Scientist: The target is plasmid stabilization protein: MTIPCQVKFIDDELEKAFNSLSDEDPVKKAIIRAIQNIREDYQAGEYIPKNKIPKAYLKKYGINNVRVYDLPSAWRLMYTITGSSEIGIISVILDWMNHKDYEKLFGF

The starting nanobody, numbered sequentially along its chain, is: EVQLVESGGGQVETGGSLRLSCQASGSVDDISFMAWFRQRPGKEREFVATIYLYDGLATYGSSVKGRFTISRDNAKSTVYLQMNSLKPEDTAVYYCYARALLSSSWGQGTQVTVSS

The predicted pose of the binder on its target:
């Protein structure tokens, strides 16, 4: 069962970075496709274990859940889920990065 | 808390080159990527280039790809923007940006002016 949601970027700076990528950039195309899949089902990405979430996410931003959508060429798109089925589920894009940077920041 | 200081801006003729520098200080270990944005008068800031600090992978805005090169020196906590084949439309204030665990930090900006 798929559960649709709205998709937003966490802040204007990340959204501007995304929008400014070339339309022919493979990373931009992959993020567009990922966002479309997430919009159709917020469960498209996989949960990461809570102990792998950077502590500052929780302490500074109240982020207690992260899903990771695998992109081509070892890129990762991170998002968090907020809202509810009653008021609407929102997937908030947090970041995207190469797998190596992801492992460094999330402690894998 | 990351502080950013840009340098290297100035005036150059069309076709010329400039190199911008941005030095980060403070909680530099939390930085996932650094980037350059630019702002023309009366316009919103727009993305120019990003570098991911672990592996040095770079991405570019379509208008600068092939002309600009972003690079890093992690030991100095510094990123660079080499700007070649400059055009009048590259005239803007260039801002260094760092993203650290969802925090955004900005430099004060450095003016680049490309004359005809």
């Amino acid at each position: 069962m798929t559960i649709p949601c709205q998709v937003k970027f966490i802040d204007d700076e990340l959204e501007k970075a995304f929008n400014s990528l070339s339309d022919e950039d493979p990373v931009k195309k992959a993020i567009i496709r990922a966002i479309q899949n997430i919009r159709e089902d917020y469960q498209a990405g996989e949960y990461i274990p809570k102990n792998k979430i950077p502590k500052a996410y929780l302490k500074k931003y109240g982020i207690n859940n992260v899903r990771v959508y695998d992109l081509p060429s070892a890129w990762r798109l991170m998002y968090t889920i907020t809202g509810s089925s009653e008021i609407g589920i929102i997937s908030v894009i947090l970041d995207w990065m190469n797998h190596k940077d992801y492992e460094k920041l999330f402690g894998f | 808390e990351v502080q950013l200081v840009e340098s290297g801006g100035g005036q150059v003729e069309t076709g010329g080159s400039l190199r911008l520098s941005c030095q980060a200080s403070g909680s530099v270990d939390d930085i996932s990527f650094m980037a350059w944005f630019r702002q023309r008068p009366g316009k919103e800031r727009e993305f120019v280039a990003t570098i991911y600090l672990y592996d040095g992978l770079a991405t570019y805005g379509s208008s600068v790809k092939g002309r600009f090169t972003i690079s890093r020196d992690n030991a100095k906590s510094t990123v660079y923007l080499q700007m070649n084949s400059l055009k009048p439309e590259d005239t803007a204030v260039y801002y260094c940006y760092a993203r650290a665990l969802l925090s955004s930090s900005w430099g004060q900006g450095t003016q680049v002016t490309v004359s005809s």

Colleague: All structures and binding outcomes here come from predictions, not measurements.

Scientist: In the binder's CDR2 loop, T59 rests against the target's L21. What does T59W do?

Colleague: Computed binding goes down, and the model cannot place the binder reliably. Tryptophan may be too bulky for a spot that suits a small threonine.

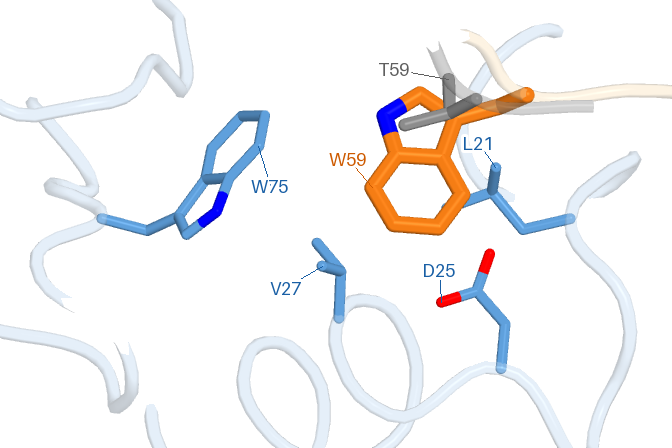
T59W near target L21, D25 and W75, with the old side chain gray, the new one orange and target residues blue. Here and below, any dashes link polar atoms that lie close in one sampled model; the description keeps to bonds found in a majority of the models.

Scientist: In CDR3, L101 touches target Y57, while L102 lies against Y57, Y61 and L94. What about L101F+L102V?

Colleague: Computed binding goes down, with no dependable pose. Valine may fall short of that hydrophobic patch, or phenylalanine may crowd it.

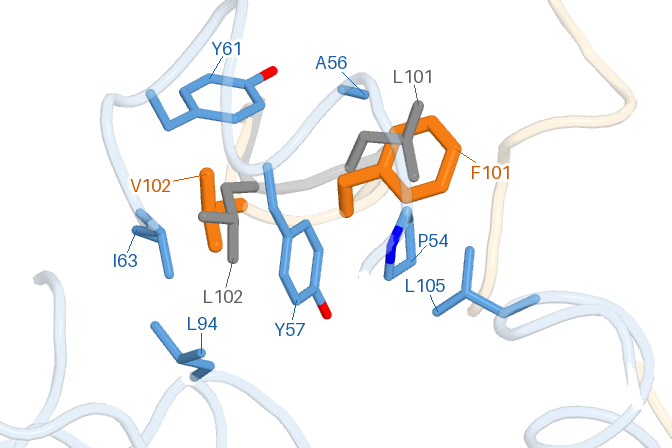
L101F+L102V beside target Y57, Y61 and L94.

Scientist: And S32K+L101I? S32, in CDR1, grazes target D95, and L101 meets Y57.

Colleague: Down goes computed binding, and the placement is uncertain. Lysine near an aspartate sounds attractive, but its length or isoleucine's branching may fit poorly.

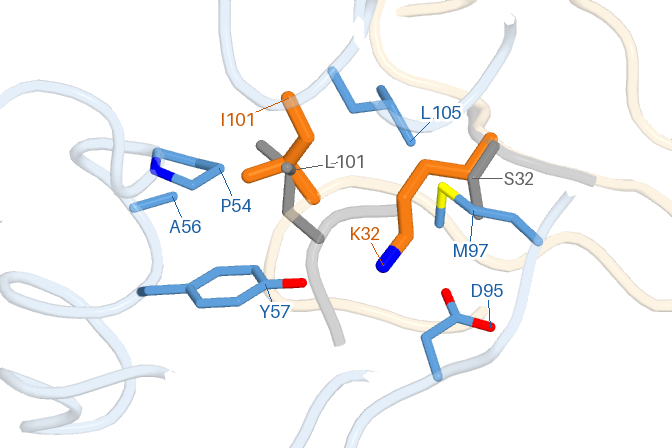
S32K+L101I overlaid on the earlier pose, near target Y57 and D95.

Scientist: F33, also in CDR1, only brushes target D95. How does F33W fare?

Colleague: Computed binding goes up, making this the running best. W33 just reaches target A17, and the binder's R99 gains a hydrogen bond to the L94 backbone. The larger ring's own contact explains little, so it may help by settling neighboring loops.

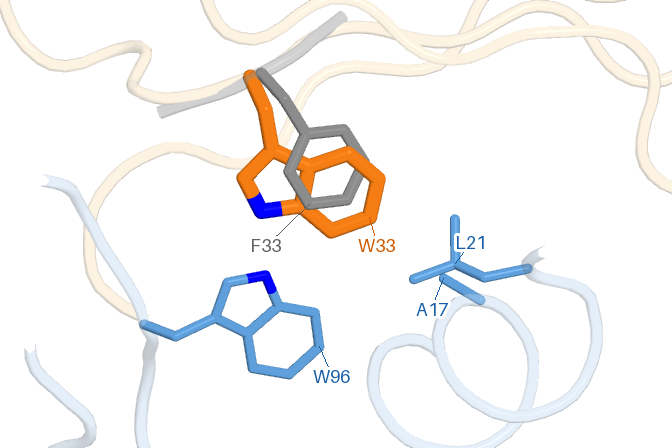
F33W near target A17, L21 and W96, with the old binder overlaid on the new pose.

Scientist: With W33 kept, what about Y97M+S104D in CDR3? Both original residues lightly touch target E13, and S104 also skims D11.

Colleague: Computed binding goes down sharply, leaving no trustworthy pose. An aspartate would probably be repelled by those two acids, though losing the tyrosine ring could also matter.

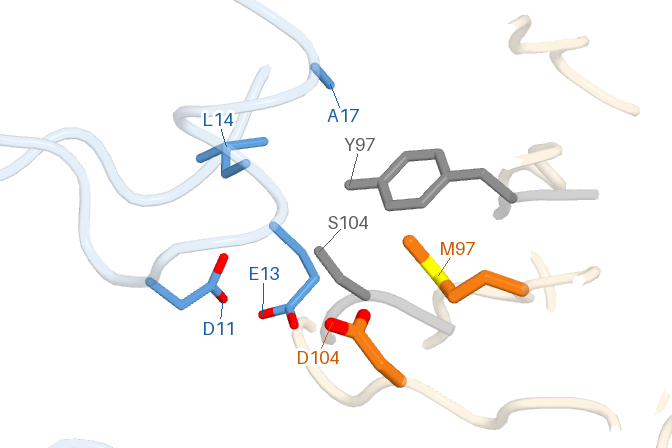
Y97M+S104D near target D11 and E13.

Scientist: CDR2's Y52 sits against target W75. What happens with Y52M?

Colleague: Computed binding goes far down, and the binder has no clear placement. Flexible methionine probably cannot replace a flat aromatic ring against tryptophan.

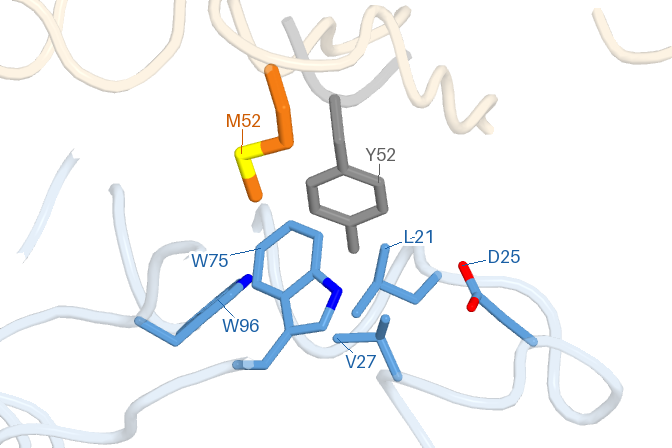
Y52M beside target W75 and W96.

Scientist: What about S104W, replacing the serine at the edge of target D11 and E13?

Colleague: It sends computed binding down steeply, without a reliable pose. A bulky ring offers those acids no complementary charge and may crowd them.

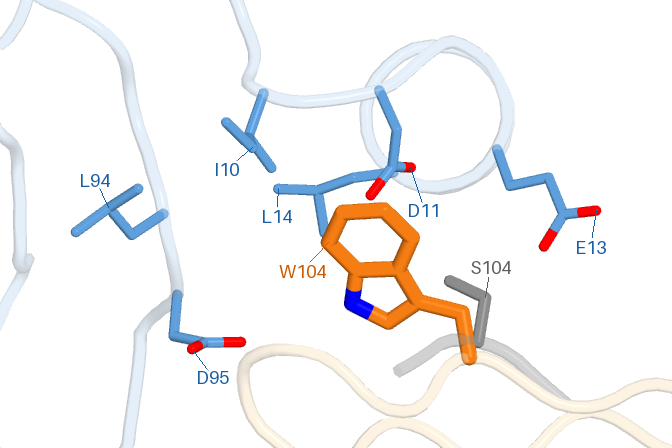
S104W overlaid on the earlier pose, near target D11 and E13.

Scientist: CDR3's R99 forms salt bridges with target D11 and D95, contacts L14 and hydrogen-bonds to the L94 backbone. And R99M?

Colleague: Computed binding goes down heavily, and the pose is unresolved. Methionine keeps a long, greasy chain but cannot make the salt bridges or the hydrogen bond, which probably anchor the loop.

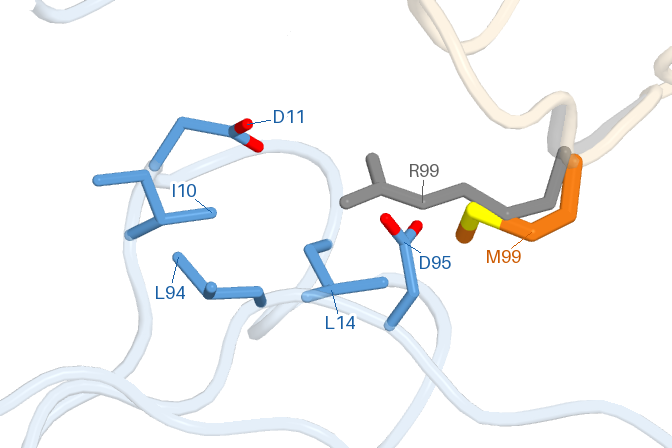
R99M overlaid on the earlier pose, among target D11, L14, L94 and D95.

Scientist: How does Y52D compare, at the tyrosine against target W75?

Colleague: Computed binding again goes far down, with no convincing placement. Short, charged aspartate likely leaves the tryptophan uncovered.

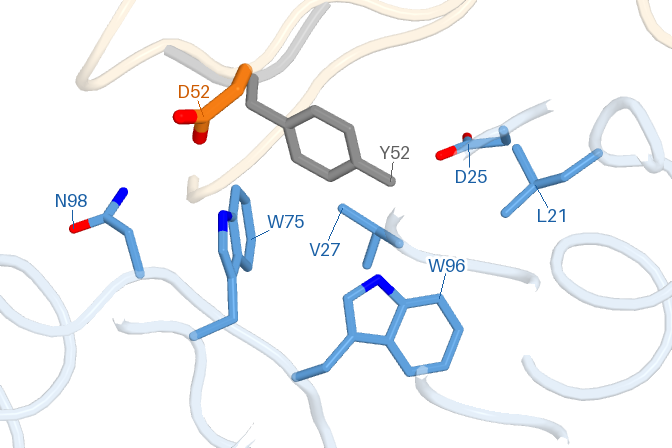
Y52D overlaid on the earlier pose, near target W75 and W96.

Scientist: W33 brushes target A17, and R99 bridges D11 and D95. What does W33F+R99W give?

Colleague: Computed binding goes down a long way, and no pose is dependable. The starting design has a defined interface with F33, so I suspect mainly the lost arginine, although the pair doesn't isolate it.

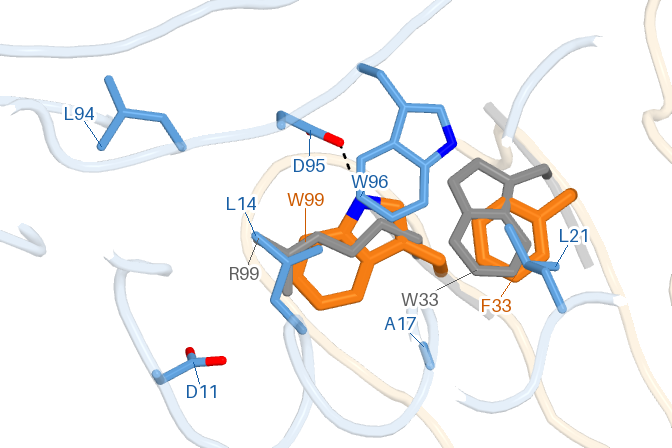
W33F+R99W near target D11, A17 and D95.

Scientist: And Y52L, putting leucine where the ring meets target W75?

Colleague: Computed binding goes down severely, with the placement in doubt. Together with methionine and aspartate, this suggests hydrophobicity alone is insufficient, and tyrosine's ring, its hydroxyl or both matter.

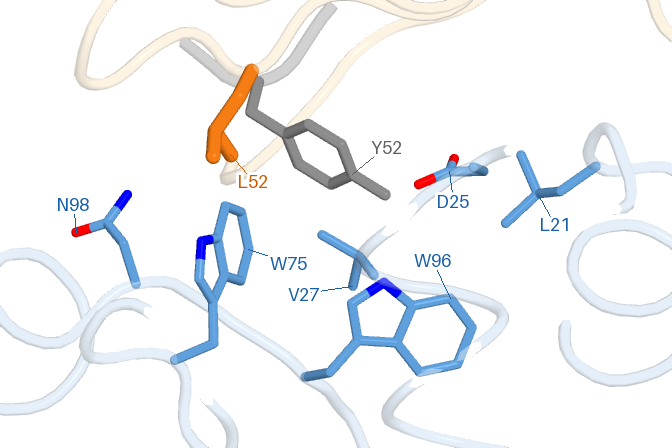
Y52L overlaid on the earlier pose, beside target W75 and W96.

Scientist: CDR1's D29 has a backbone hydrogen bond with target K104, and R99 pairs with D11 and D95. What about D29S+R99E?

Colleague: Computed binding goes far down, without a credible pose. Glutamate between two aspartates would turn attraction into repulsion, consistent with the other R99 swaps, though D29S may contribute.

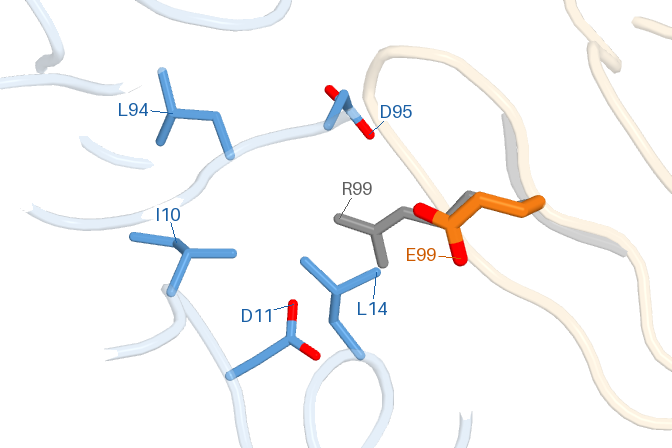
R99E overlaid on the earlier pose, near target D11 and D95.

Scientist: Consider W33Y+L101I. W33 skims target A17, while L101 rests on P54, Y57 and L105.

Colleague: That design takes computed binding down sharply, and its pose is uncertain. Tyrosine may lose tryptophan's benefit, or isoleucine may strain the loop. Both L101I designs lose ground, but each has a second swap.

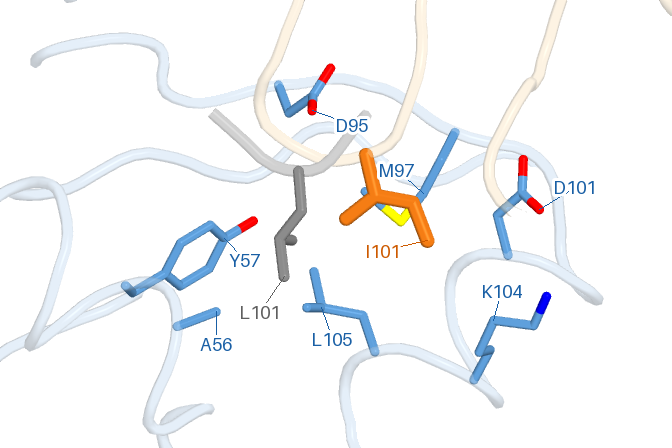
L101I near target Y57, D95 and L105.

Scientist: In CDR2, Y54 leans on target K100, and D55 grazes W75. How does Y54R+D55F do?

Colleague: Computed binding goes down greatly, with no settled placement. Adding a positive charge and removing a negative one near the target's lysine may be unfavorable, as may phenylalanine's bulk.

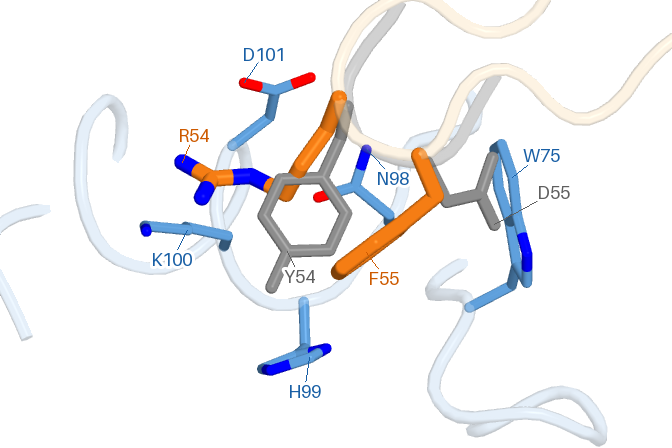
Y54R+D55F overlaid on the earlier pose, near target W75, K100 and D101.

Scientist: What about L53W+S104K? CDR2's L53 has no consistent target contact, and S104 only brushes D11 and E13.

Colleague: Computed binding goes up, and both swaps join W33 in the running best. The binder's K104 lies along target E13 and forms a salt bridge with it. W53 and Y54 gain backbone hydrogen bonds with target D101, and Y52 bonds to the W96 backbone, while the hydrogen bonds from D29 and R99 disappear. A positive charge plausibly suits this acidic patch where aspartate and tryptophan do not, but W53 may share the credit.

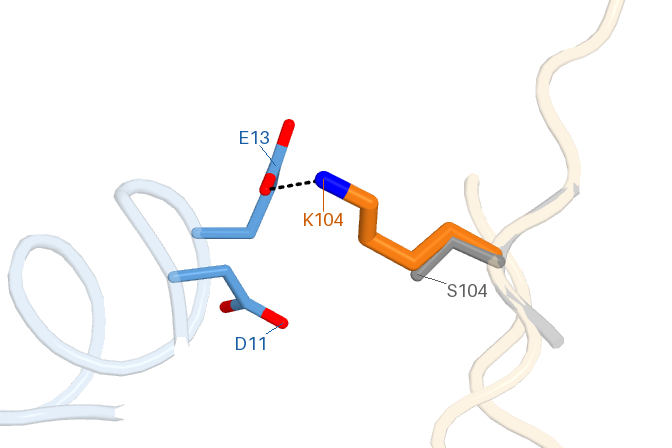
S104K beside target D11 and E13, with the old binder overlaid on the new pose.

Scientist: From there, what does L101G+S103N do? L101 contacts target P54, Y57 and L105, and its CDR3 neighbor S103 has a backbone hydrogen bond with Y61.

Colleague: It brings computed binding up, so this design becomes the running best. N103 keeps the backbone bond, rests against Y61 and adds hydrogen bonds to target K60 and Y61. G101 makes only faint contacts. Elsewhere, W33 settles against D95, while the S32 bond to D95 and the T59 contact with L21 are lost, as is Y54's with L105. Glycine may let the loop bend in a way larger residues hinder, helping asparagine's amide reach its partners, but neither swap is tested alone.

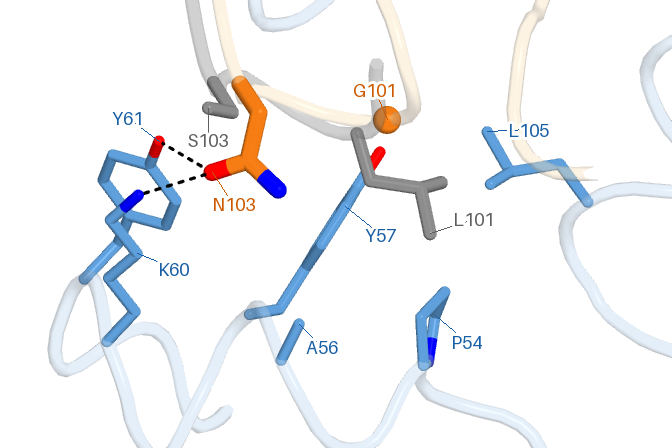
L101G+S103N near target Y57, K60 and Y61.

Scientist: And S32L+Y54F on that design? S32 skims target M97, D101 and L105. Y54 lies against K100 and D101, with a backbone hydrogen bond to D101.

Colleague: Computed binding goes down steeply. L32 meets target L105, and F54 keeps its hold on D101 but trades K100 for the target's K104. The binder's W53 and D55 lose their backbone bonds with D101, while T59 regains L21. Leucine's bulk or the missing hydroxyl may shift CDR2, costing more than the new packing returns.

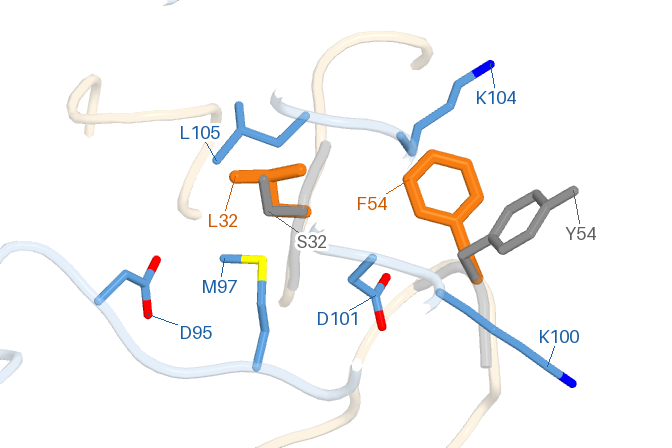
S32L+Y54F near target K100, D101, K104 and L105.

Scientist: Which design is best overall?

Colleague: The one carrying F33W+L53W+L101G+S103N+K104 in place of S104. Its computed binding is far above the start's, and its interface is confidently predicted: EVQLVESGGGQVETGGSLRLSCQASGSVDDISWMAWFRQRPGKEREFVATIYWYDGLATYGSSVKGRFTISRDNAKSTVYLQMNSLKPEDTAVYYCYARAGLNKSWGQGTQVTVSS

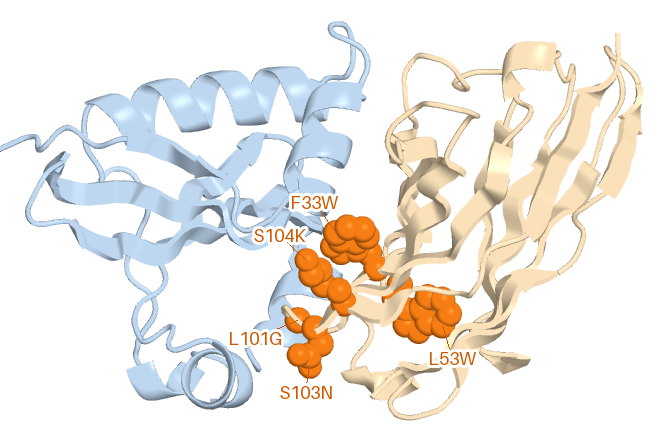
The final complex, with the target pale blue, the binder pale orange and side chains that differ from the start as orange spheres.

Scientist: What does this target want from a binder?

Colleague: The predictions favor positive side chains facing its acids: binder R99 bridging D11 and D95, and K104 bridging D11 and E13. They favor tyrosine at binder position 52, against target W75, W96 and M97, and tryptophan at 33, beside D95. CDR2 residues 53 to 55 make backbone hydrogen bonds with target D101.

Around target Y57, Y61 and L94, the favored arrangement is a hydrophobic L102 between flexible G101 and polar N103, which also reaches K60. Framework residues complete the surface, with F37 and W106 on target E13, E44 pairing with K16, and F47 on A17 and S20.

The predictions argue against replacing R99 or Y52, or putting tryptophan at 59 or 104. Paired swaps suggest, less firmly, avoiding an acid at 104, enlarging S32 or disturbing Y54.